Fitting a nanobody to a four helix bundle protein

How does a binder grip a helical surface where charged and greasy side chains lie side by side? Covering a hydrocarbon patch is usually favorable, but covering a charge strips away water that the binder must replace. Our target, a four helix bundle protein from Candidatus Wildermuthbacteria, poses this problem. All structures here are computed, so read every effect on binding as a prediction rather than a measurement.

Target sequence: MNLNRWKTFTKSQQLLMIGSEIMRANVWQRKDDEKFLGALERGMHLIKLCQLDEKWQNAKAMLAGLQEEFQKFSTKSRVDDTSVLYRAL

Starting nanobody: QVQLVESGGGLVRTGGSLRLSCAASGSSLRSYRIKWYRQAPGLQREWIATIYLVGAVQYASSVEGRFTGSRENEETVYLYLNNLEPEDTAVYYCEVTSLATLKSYWGQGTQVTVSS

In silico complex, binder last:
């Protein structure tokens, strides 16, 4: 997903796509580490695209916080169920 | 286009350490997955580490605990090689894969030679 195409989606569509990657990560959490990390990585890429999209200019702190939580789950410094990330959307 | 340069290889004694780098010029690696490979003479290329966007690093069992992958800025990725053994002698390559385009780019490789 490149930045120019990402900008054509609404904020609601962008949230749904990030949420889909969180749900995939939840399916694989503690079951398949490569698939788990792959889903978090795709979600992180979308979060980083939001940080470059002006539709999110008033949500920079929220996006940075979400990025930080993805990092914590990926490095196992946070091991609780990743479904909490989905509810935080 | 991403232009990659690996560096930091050299000759080191058993038990020594090196720091390899994979540097992009004119581009950010912000949205790239990084993999490190090595190839010893007469052998197939071996995967050794994956550095994910999210900060996690996975290692091959042959190097886990001795090697550390790190992203230290948006243009350079490092591989720290510690407690080196003669079996680690190889050309080391980085591969970067764009999450935006799914295209991959390779560096030229850097030689690591570990003497007994």
């Amino acid at each position: 997903m490149n930045l120019n195409r990402w900008k054509t989606f609404t904020k609601s569509q962008q949230l749904l796509m990030i949420g889909s990657e969180i749900m995939r990560a939840n399916v694989w959490q503690r079951k398949d580490d490569e698939k788990f990390l792959g889903a978090l990585e795709r979600g992180m890429h979308l979060i980083k695209l939001c940080q470059l999209d002006e539709k999110w200019q008033n949500a920079k702190a929220m996006l940075a916080g979400l990025q930080e939580e993805f990092q914590k789950f990926s490095t196992k410094s946070r091991v609780d169920d990743t479904s909490v990330l989905y509810r935080a959307l | 286009q991403v232009q990659l340069v690996e560096s930091g290889g050299g000759l080191v004694r058993t038990g020594g350490s090196l720091r390899l780098s994979c540097a992009a010029s004119g581009s950010s690696l912000r949205s790239y997955r990084i993999k490190w490979y090595r190839q010893a003479p007469g052998l197939q290329r071996e995967w050794i580490a994956t550095i994910y966007l999210v900060g996690a690093v996975q290692y091959a069992s042959s190097v886990e605990g001795r090697f550390t992958g790190s992203r230290e800025n948006e243009e350079t990725v490092y591989l720290y090689l510690n407690n080196l053994e003669p079996e680690d002698t190889a050309v080391y390559y980085c591969e970067v894969t764009s999450l935006a385009t799914l295209k991959s780019y390779w560096g030229q490789g850097t030689q690591v030679t570990v003497s007994s």

Numbering runs sequentially along each chain, without an antibody scheme. The target's helices present acidic D33, E34 and E41, nonpolar L37, L40, M44 and F70, and polar or basic H45, K48 and S74, while M1 and N2 lie in a loop. Each round makes replacements in the nanobody and compares the result with the best so far, the working design.

Problem 1. Binder L99, in CDR3, rests against target E41 and H45 and forms a backbone hydrogen bond with M1. How does L99E fare against the working design?

Solution. It is predicted to fare far worse, with no reliable placement on the target. The likely cause is that a negative charge replaces a nonpolar contact right beside acidic E41. L99 stays.

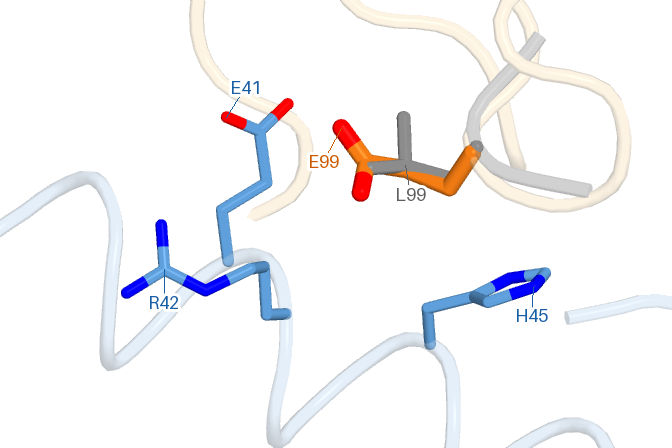
L99E near target E41, R42 and H45, with the old side chain gray, the new one orange and target residues blue. Throughout, dashed lines are the polar contacts of just the one model drawn; the discussion ignores those that don't recur across predictions.

Problem 2. Binder S31 (CDR1) hydrogen-bonds to target H45. In CDR2, L53 lies against E41 and H45 and bonds to E41 through its backbone, while V57 has no lasting contact. Is S31D/L53S/V57T neutral for binding?

Solution. No, it is predicted to be beneficial, and it becomes the working design. S53 keeps the backbone bond and adds a side-chain bond to target E41, D31 grazes K48, and T57 stays clear. Binder V54 gains contact with E41, although binder R30 loses its hold on target K48 and Q51, and binder R33 nears the like-charged target R42. A smaller residue at 53 may let CDR2 settle closer, but no replacement can be credited individually.

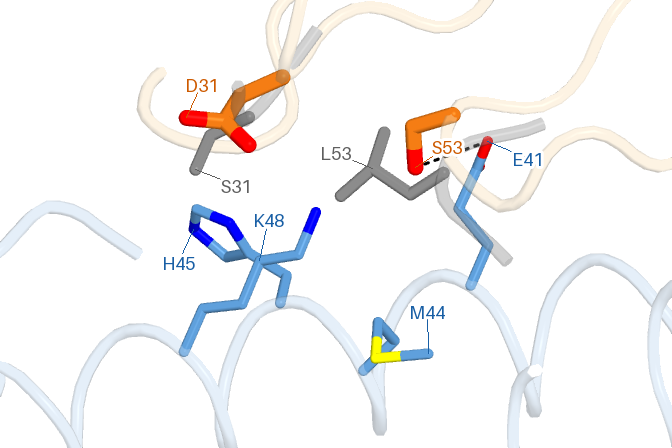
L53S and S31D with target E41, M44, H45 and K48.

Problem 3. Binder A56 (CDR2) touches target L37, and L102 (CDR3) has no steady partner. Would discarding A56G/L102D mean missing a better binder?

Solution. Yes, it is predicted to bind better, so both replacements are carried forward. G56 makes a backbone hydrogen bond to target S74, binder V54 now reaches L40 and F70, and binder R33 is no longer close to target R42. Glycine's flexibility may help seat the loop, though D102, which stays off the target, could also contribute.

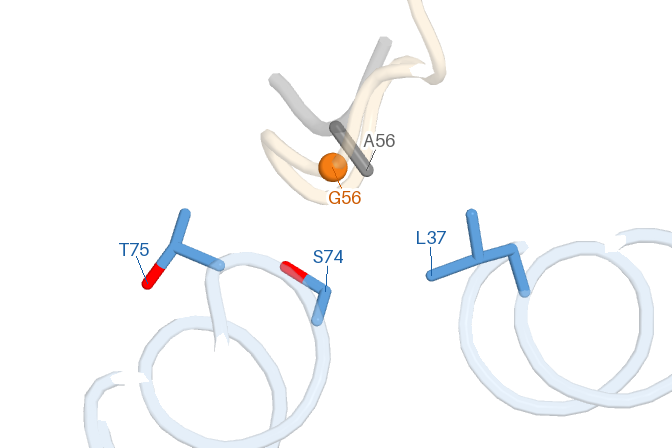
A56G with target L37, S74 and T75.

Problem 4. Binder S53 hydrogen-bonds to target E41, T57 skims D33 and L37, and A100 (CDR3) pairs its backbone with M1 and N2. Is S53N/T57S/A100V harmful or helpful?

Solution. Very harmful, by prediction. N53 gains a bond to target K48 but loses the side-chain bond to E41, S57 only brushes L37, and V100 loses the backbone bond to N2. Binder R33 again approaches target R42. Extra bulk at 53 or 100 may disturb the fit.

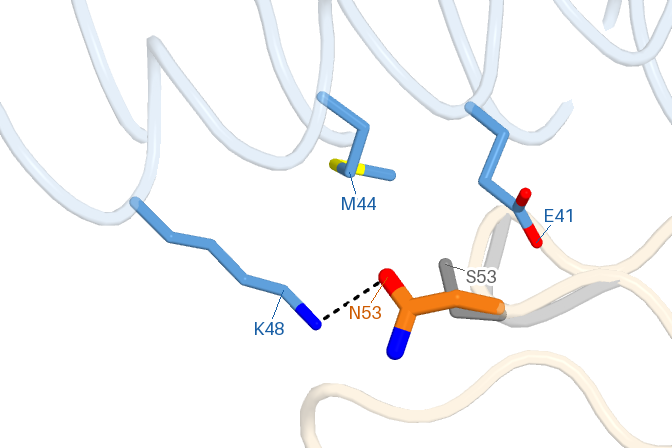
S53N with target E41, M44 and K48.

Problem 5. Binder R30 (CDR1) sits near the like-charged target K48, S53 bonds to E41, and A100 lies along M1 and N2. Does R30L/S53Q/A100L improve recognition?

Solution. No, predicted recognition worsens sharply, and no convincing complex emerges. Positions 53 and 100 have both grown again, so crowding is plausible, though unproven.

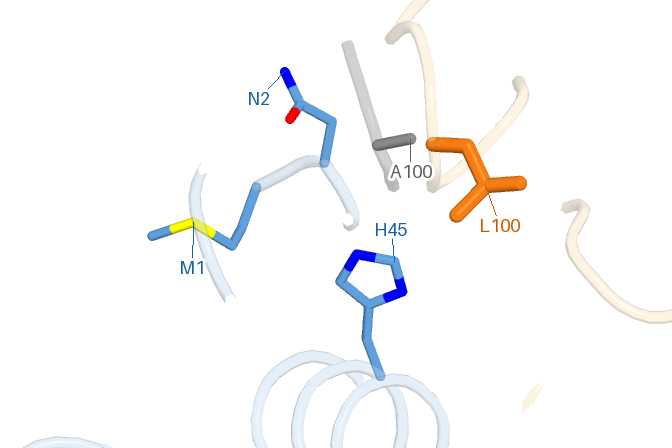
A100L with target M1, N2 and H45.

Problem 6. Binder R30 still holds its positive charge near target K48. Claim: R30D makes a better binder. Agree or disagree?

Solution. Disagree; the two are predicted to be about equal, and R30 stays. D30 only grazes K48 and forms no salt bridge. These charges are probably too exposed to water for the reversal to matter.

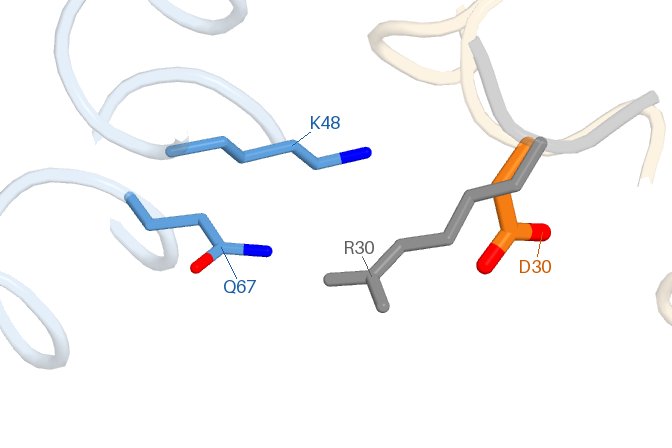
R30D with target K48 and Q67.

Problem 7. In CDR2, binder Y52 covers target L37 and E41. V54 nestles among L40, E41, M44, F70 and S74, its backbone bonded to S74. How does Y52W/V54R compare?

Solution. It is predicted to fare far worse, without a dependable pose. Arginine brings a long, charged chain to a largely nonpolar patch, and tryptophan needs more room than tyrosine. Either could be responsible.

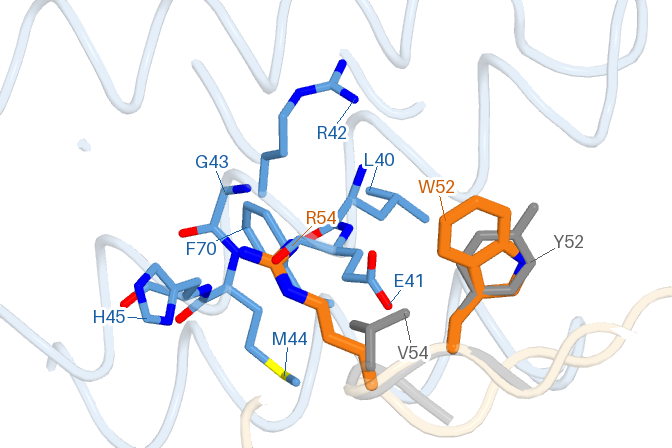
V54R and Y52W laid onto the working design's pose, with target L40, E41, M44 and F70.

Problem 8. Binder G55 (CDR2) brushes target S74 and T75, G56 bonds to S74, and L99 rests on E41 and H45. Is G55T/G56P/L99I a neutral change?

Solution. No, it is predicted to be strongly detrimental, and the binding position becomes uncertain. Threonine and proline restrict backbone shapes open to glycine, and proline has no amide hydrogen to donate. Isoleucine's earlier branching might also fit poorly.

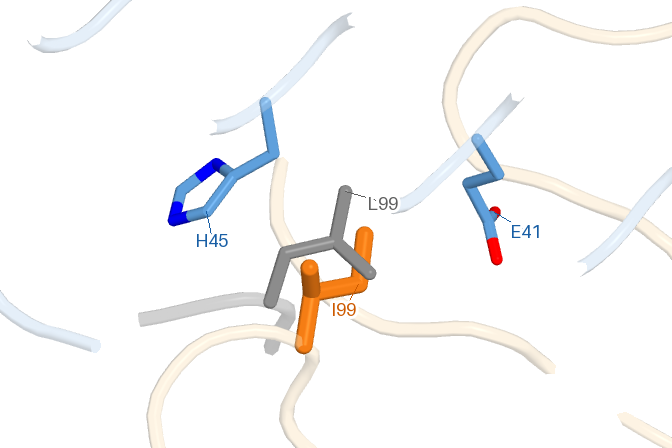
L99I with target E41 and H45.

Problem 9. Binder D31 now forms a salt bridge with target K48, Y52 covers L37 and E41, and V54 fills the patch around M44. Would dropping D31L/Y52H/V54A cost us a better binder?

Solution. No, predicted binding falls steeply, leaving no trustworthy pose. The variant removes the salt bridge's acid and shrinks both CDR2 side chains, and these effects cannot be separated here.

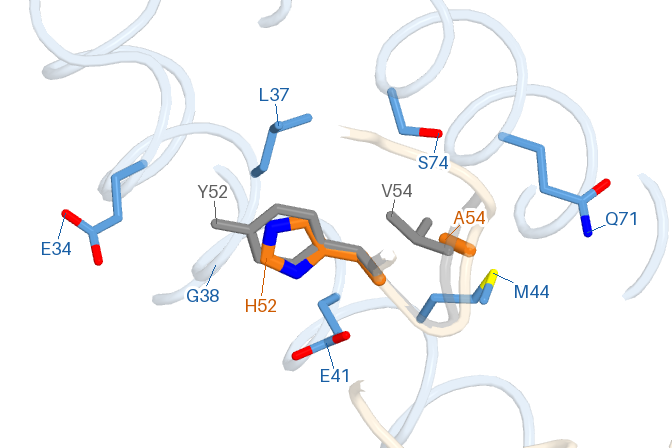
V54A and Y52H laid onto the working design's pose, with target L37, E41, M44 and S74.

Problem 10. Binder R30 is near target K48, R33 (CDR1) lies against E41 in a salt bridge, and G55 skims S74 and T75. Does R30H/R33K/G55D help or harm the complex?

Solution. The prediction is severe harm, with no well-defined placement. Lysine keeps the charge but may not reproduce arginine's reach and forked hydrogen bonding. Aspartate at 55 could also strain the loop.

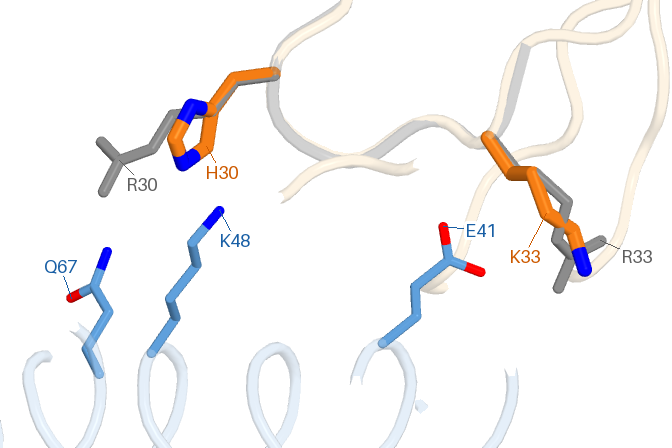
R33K and R30H laid onto the working design's pose, with target E41, K48 and Q67.

Problem 11. Binder Y52 spreads its ring over target L37 and E41. Does Y52H alone improve recognition?

Solution. No, recognition is predicted to be far worse. H52 retains those contacts and even hydrogen-bonds to E41. However, binder V54 loses target L40 and F70, and its backbone bond moves from S74 to Q71. Tyrosine therefore seems to help position its neighbor, a role the new bond cannot make up for.

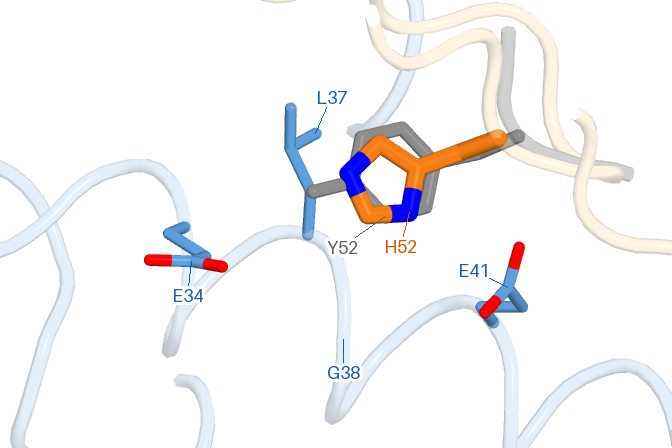
Y52H with target E34, L37, G38 and E41.

Problem 12. Binder S53 bonds to target E41 through both backbone and side chain. Claim: S53K binds better. Agree or disagree?

Solution. Disagree; it is predicted to bind far worse, and no credible complex forms. Although lysine could in principle pair with E41, it is probably too long for this space and brings positive charge toward target K48.

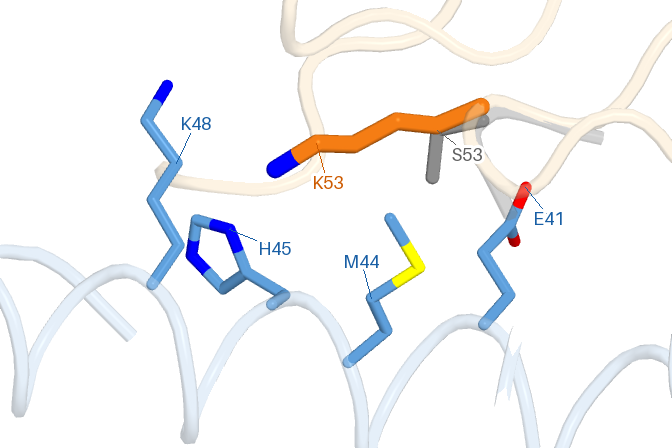
S53K with target E41, M44, H45 and K48.

Problem 13. Binder S53 offers its hydroxyl to target E41. How does S53A fare?

Solution. It is predicted to fare better and becomes the working design. A53 keeps the backbone bond and packing against E41, giving up only the hydroxyl's bond. That bond may not have repaid the cost of shedding water. Across the residues tried here, small size appears to matter more than polarity.

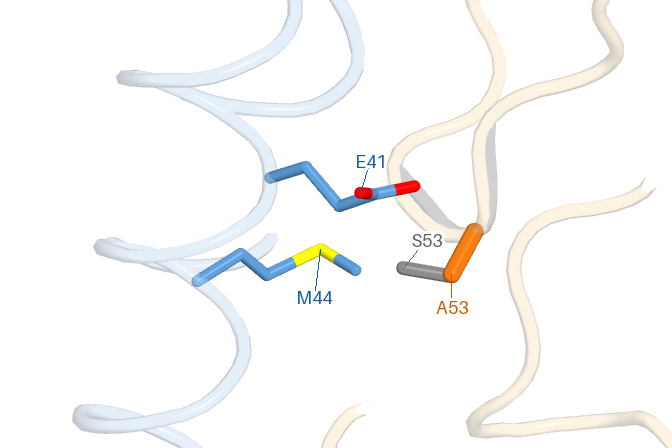
S53A with target E41 and M44.

Problem 14. Binder D31 pairs its charge with target K48. Is D31Y neutral?

Solution. No, it is predicted to be detrimental. Y31 leans against K48 without a salt bridge, and binder A100 loses its backbone bond to target N2. Ring packing seems a poorer match for this lysine than an opposite charge.

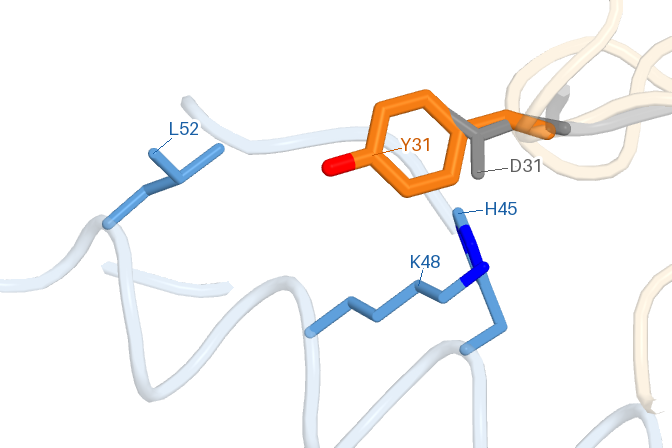
D31Y with target H45, K48 and L52.

Problem 15. Binder R30 neighbors target K48, R33 bridges to E41, and Y52 covers L37 and E41. Would passing over R30Q/R33M/Y52V mean missing a better binder?

Solution. No, predicted binding declines greatly, and the nanobody shifts. Q30 has no steady contact, M33 touches target G38, and V52 retains only E41. Binder K35 and Y37 pick up target E34, but binder A53 and V54 stop packing against E41, and V54 also leaves L40. The new polar contacts apparently cannot replace the original grip.

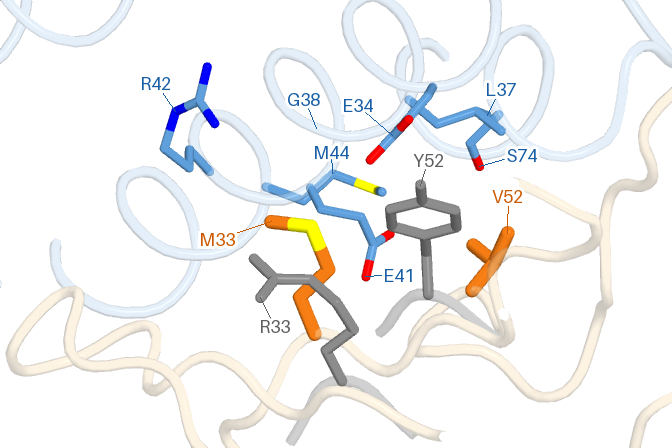
Y52V and R33M with target E34, L37, G38 and E41.

Problem 16. Binder R33, Y52 and L99 all press on target E41, with Y52 also touching L37 and L99 touching H45. Is R33K/Y52Q/L99G helpful or harmful?

Solution. It is predicted to be very harmful, and its placement is unresolved. Much of the surface surrounding E41 is probably lost at once.

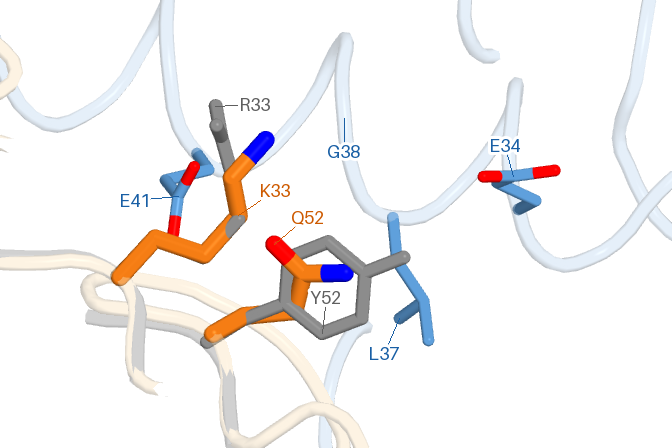
Y52Q and R33K laid onto the working design's pose, with target E34, L37, G38 and E41.

Problem 17. Binder R30 is near target K48, Q58 (CDR2) lies against E34 and L37, and K103 (CDR3) has no lasting contact. Does R30D/Q58L/K103L improve recognition?

Solution. Yes, predicted recognition improves, and all three replacements are kept. L58 lies across target D33, E34 and L37, D30 grazes K48, and L103 stays off the target. Because R30D was neutral earlier, leucine's broader packing at 58 is a plausible explanation, but it is never tested alone.

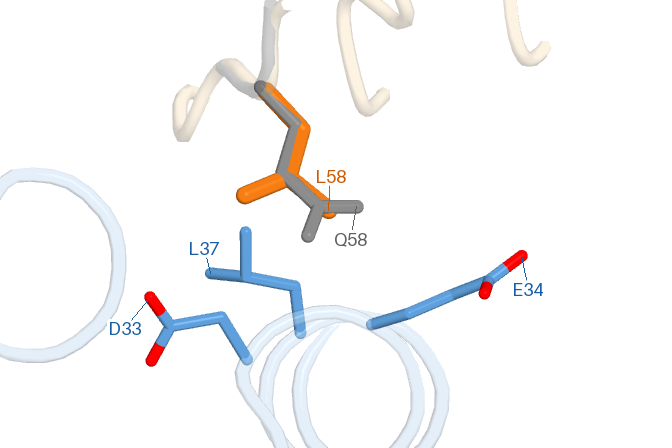
Q58L with target D33, E34 and L37.

This variant is the best overall. It carries R30D/S31D/L53A/A56G/V57T/Q58L/L102D/K103L, has a confidently modeled interface, and is predicted to bind far better than the start.

Final nanobody: QVQLVESGGGLVRTGGSLRLSCAASGSSLDDYRIKWYRQAPGLQREWIATIYAVGGTLYASSVEGRFTGSRENEETVYLYLNNLEPEDTAVYYCEVTSLATDLSYWGQGTQVTVSS

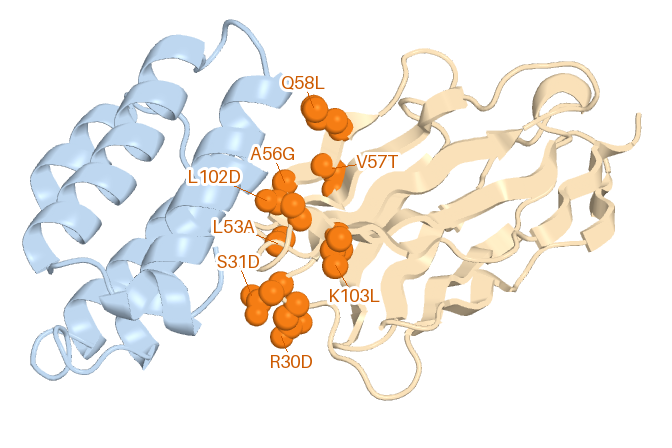
The final complex, with the target pale blue, the binder pale orange and side chains that differ from the start as orange spheres.

What does this target want? The predictions favor surrounding its E41 with an arginine at binder position 33, a tyrosine at 52, a tiny alanine at 53 and a leucine at 99. They favor valine at 54 for the target's L40, M44 and F70 patch, and an acid at 31 facing K48. The best design also has glycines at 55 and 56 beside target S74, leucine at 58 over L37, and alanine at 100 for backbone pairing with M1 and N2, although support for these comes only from combined replacements.

The predictions disfavor an acid at 99, a long side chain at 53, histidine at 52 and trading the salt bridge at 31 for a ring. Above all, they argue against accepting a new polar contact at the expense of the close fit of CDR2.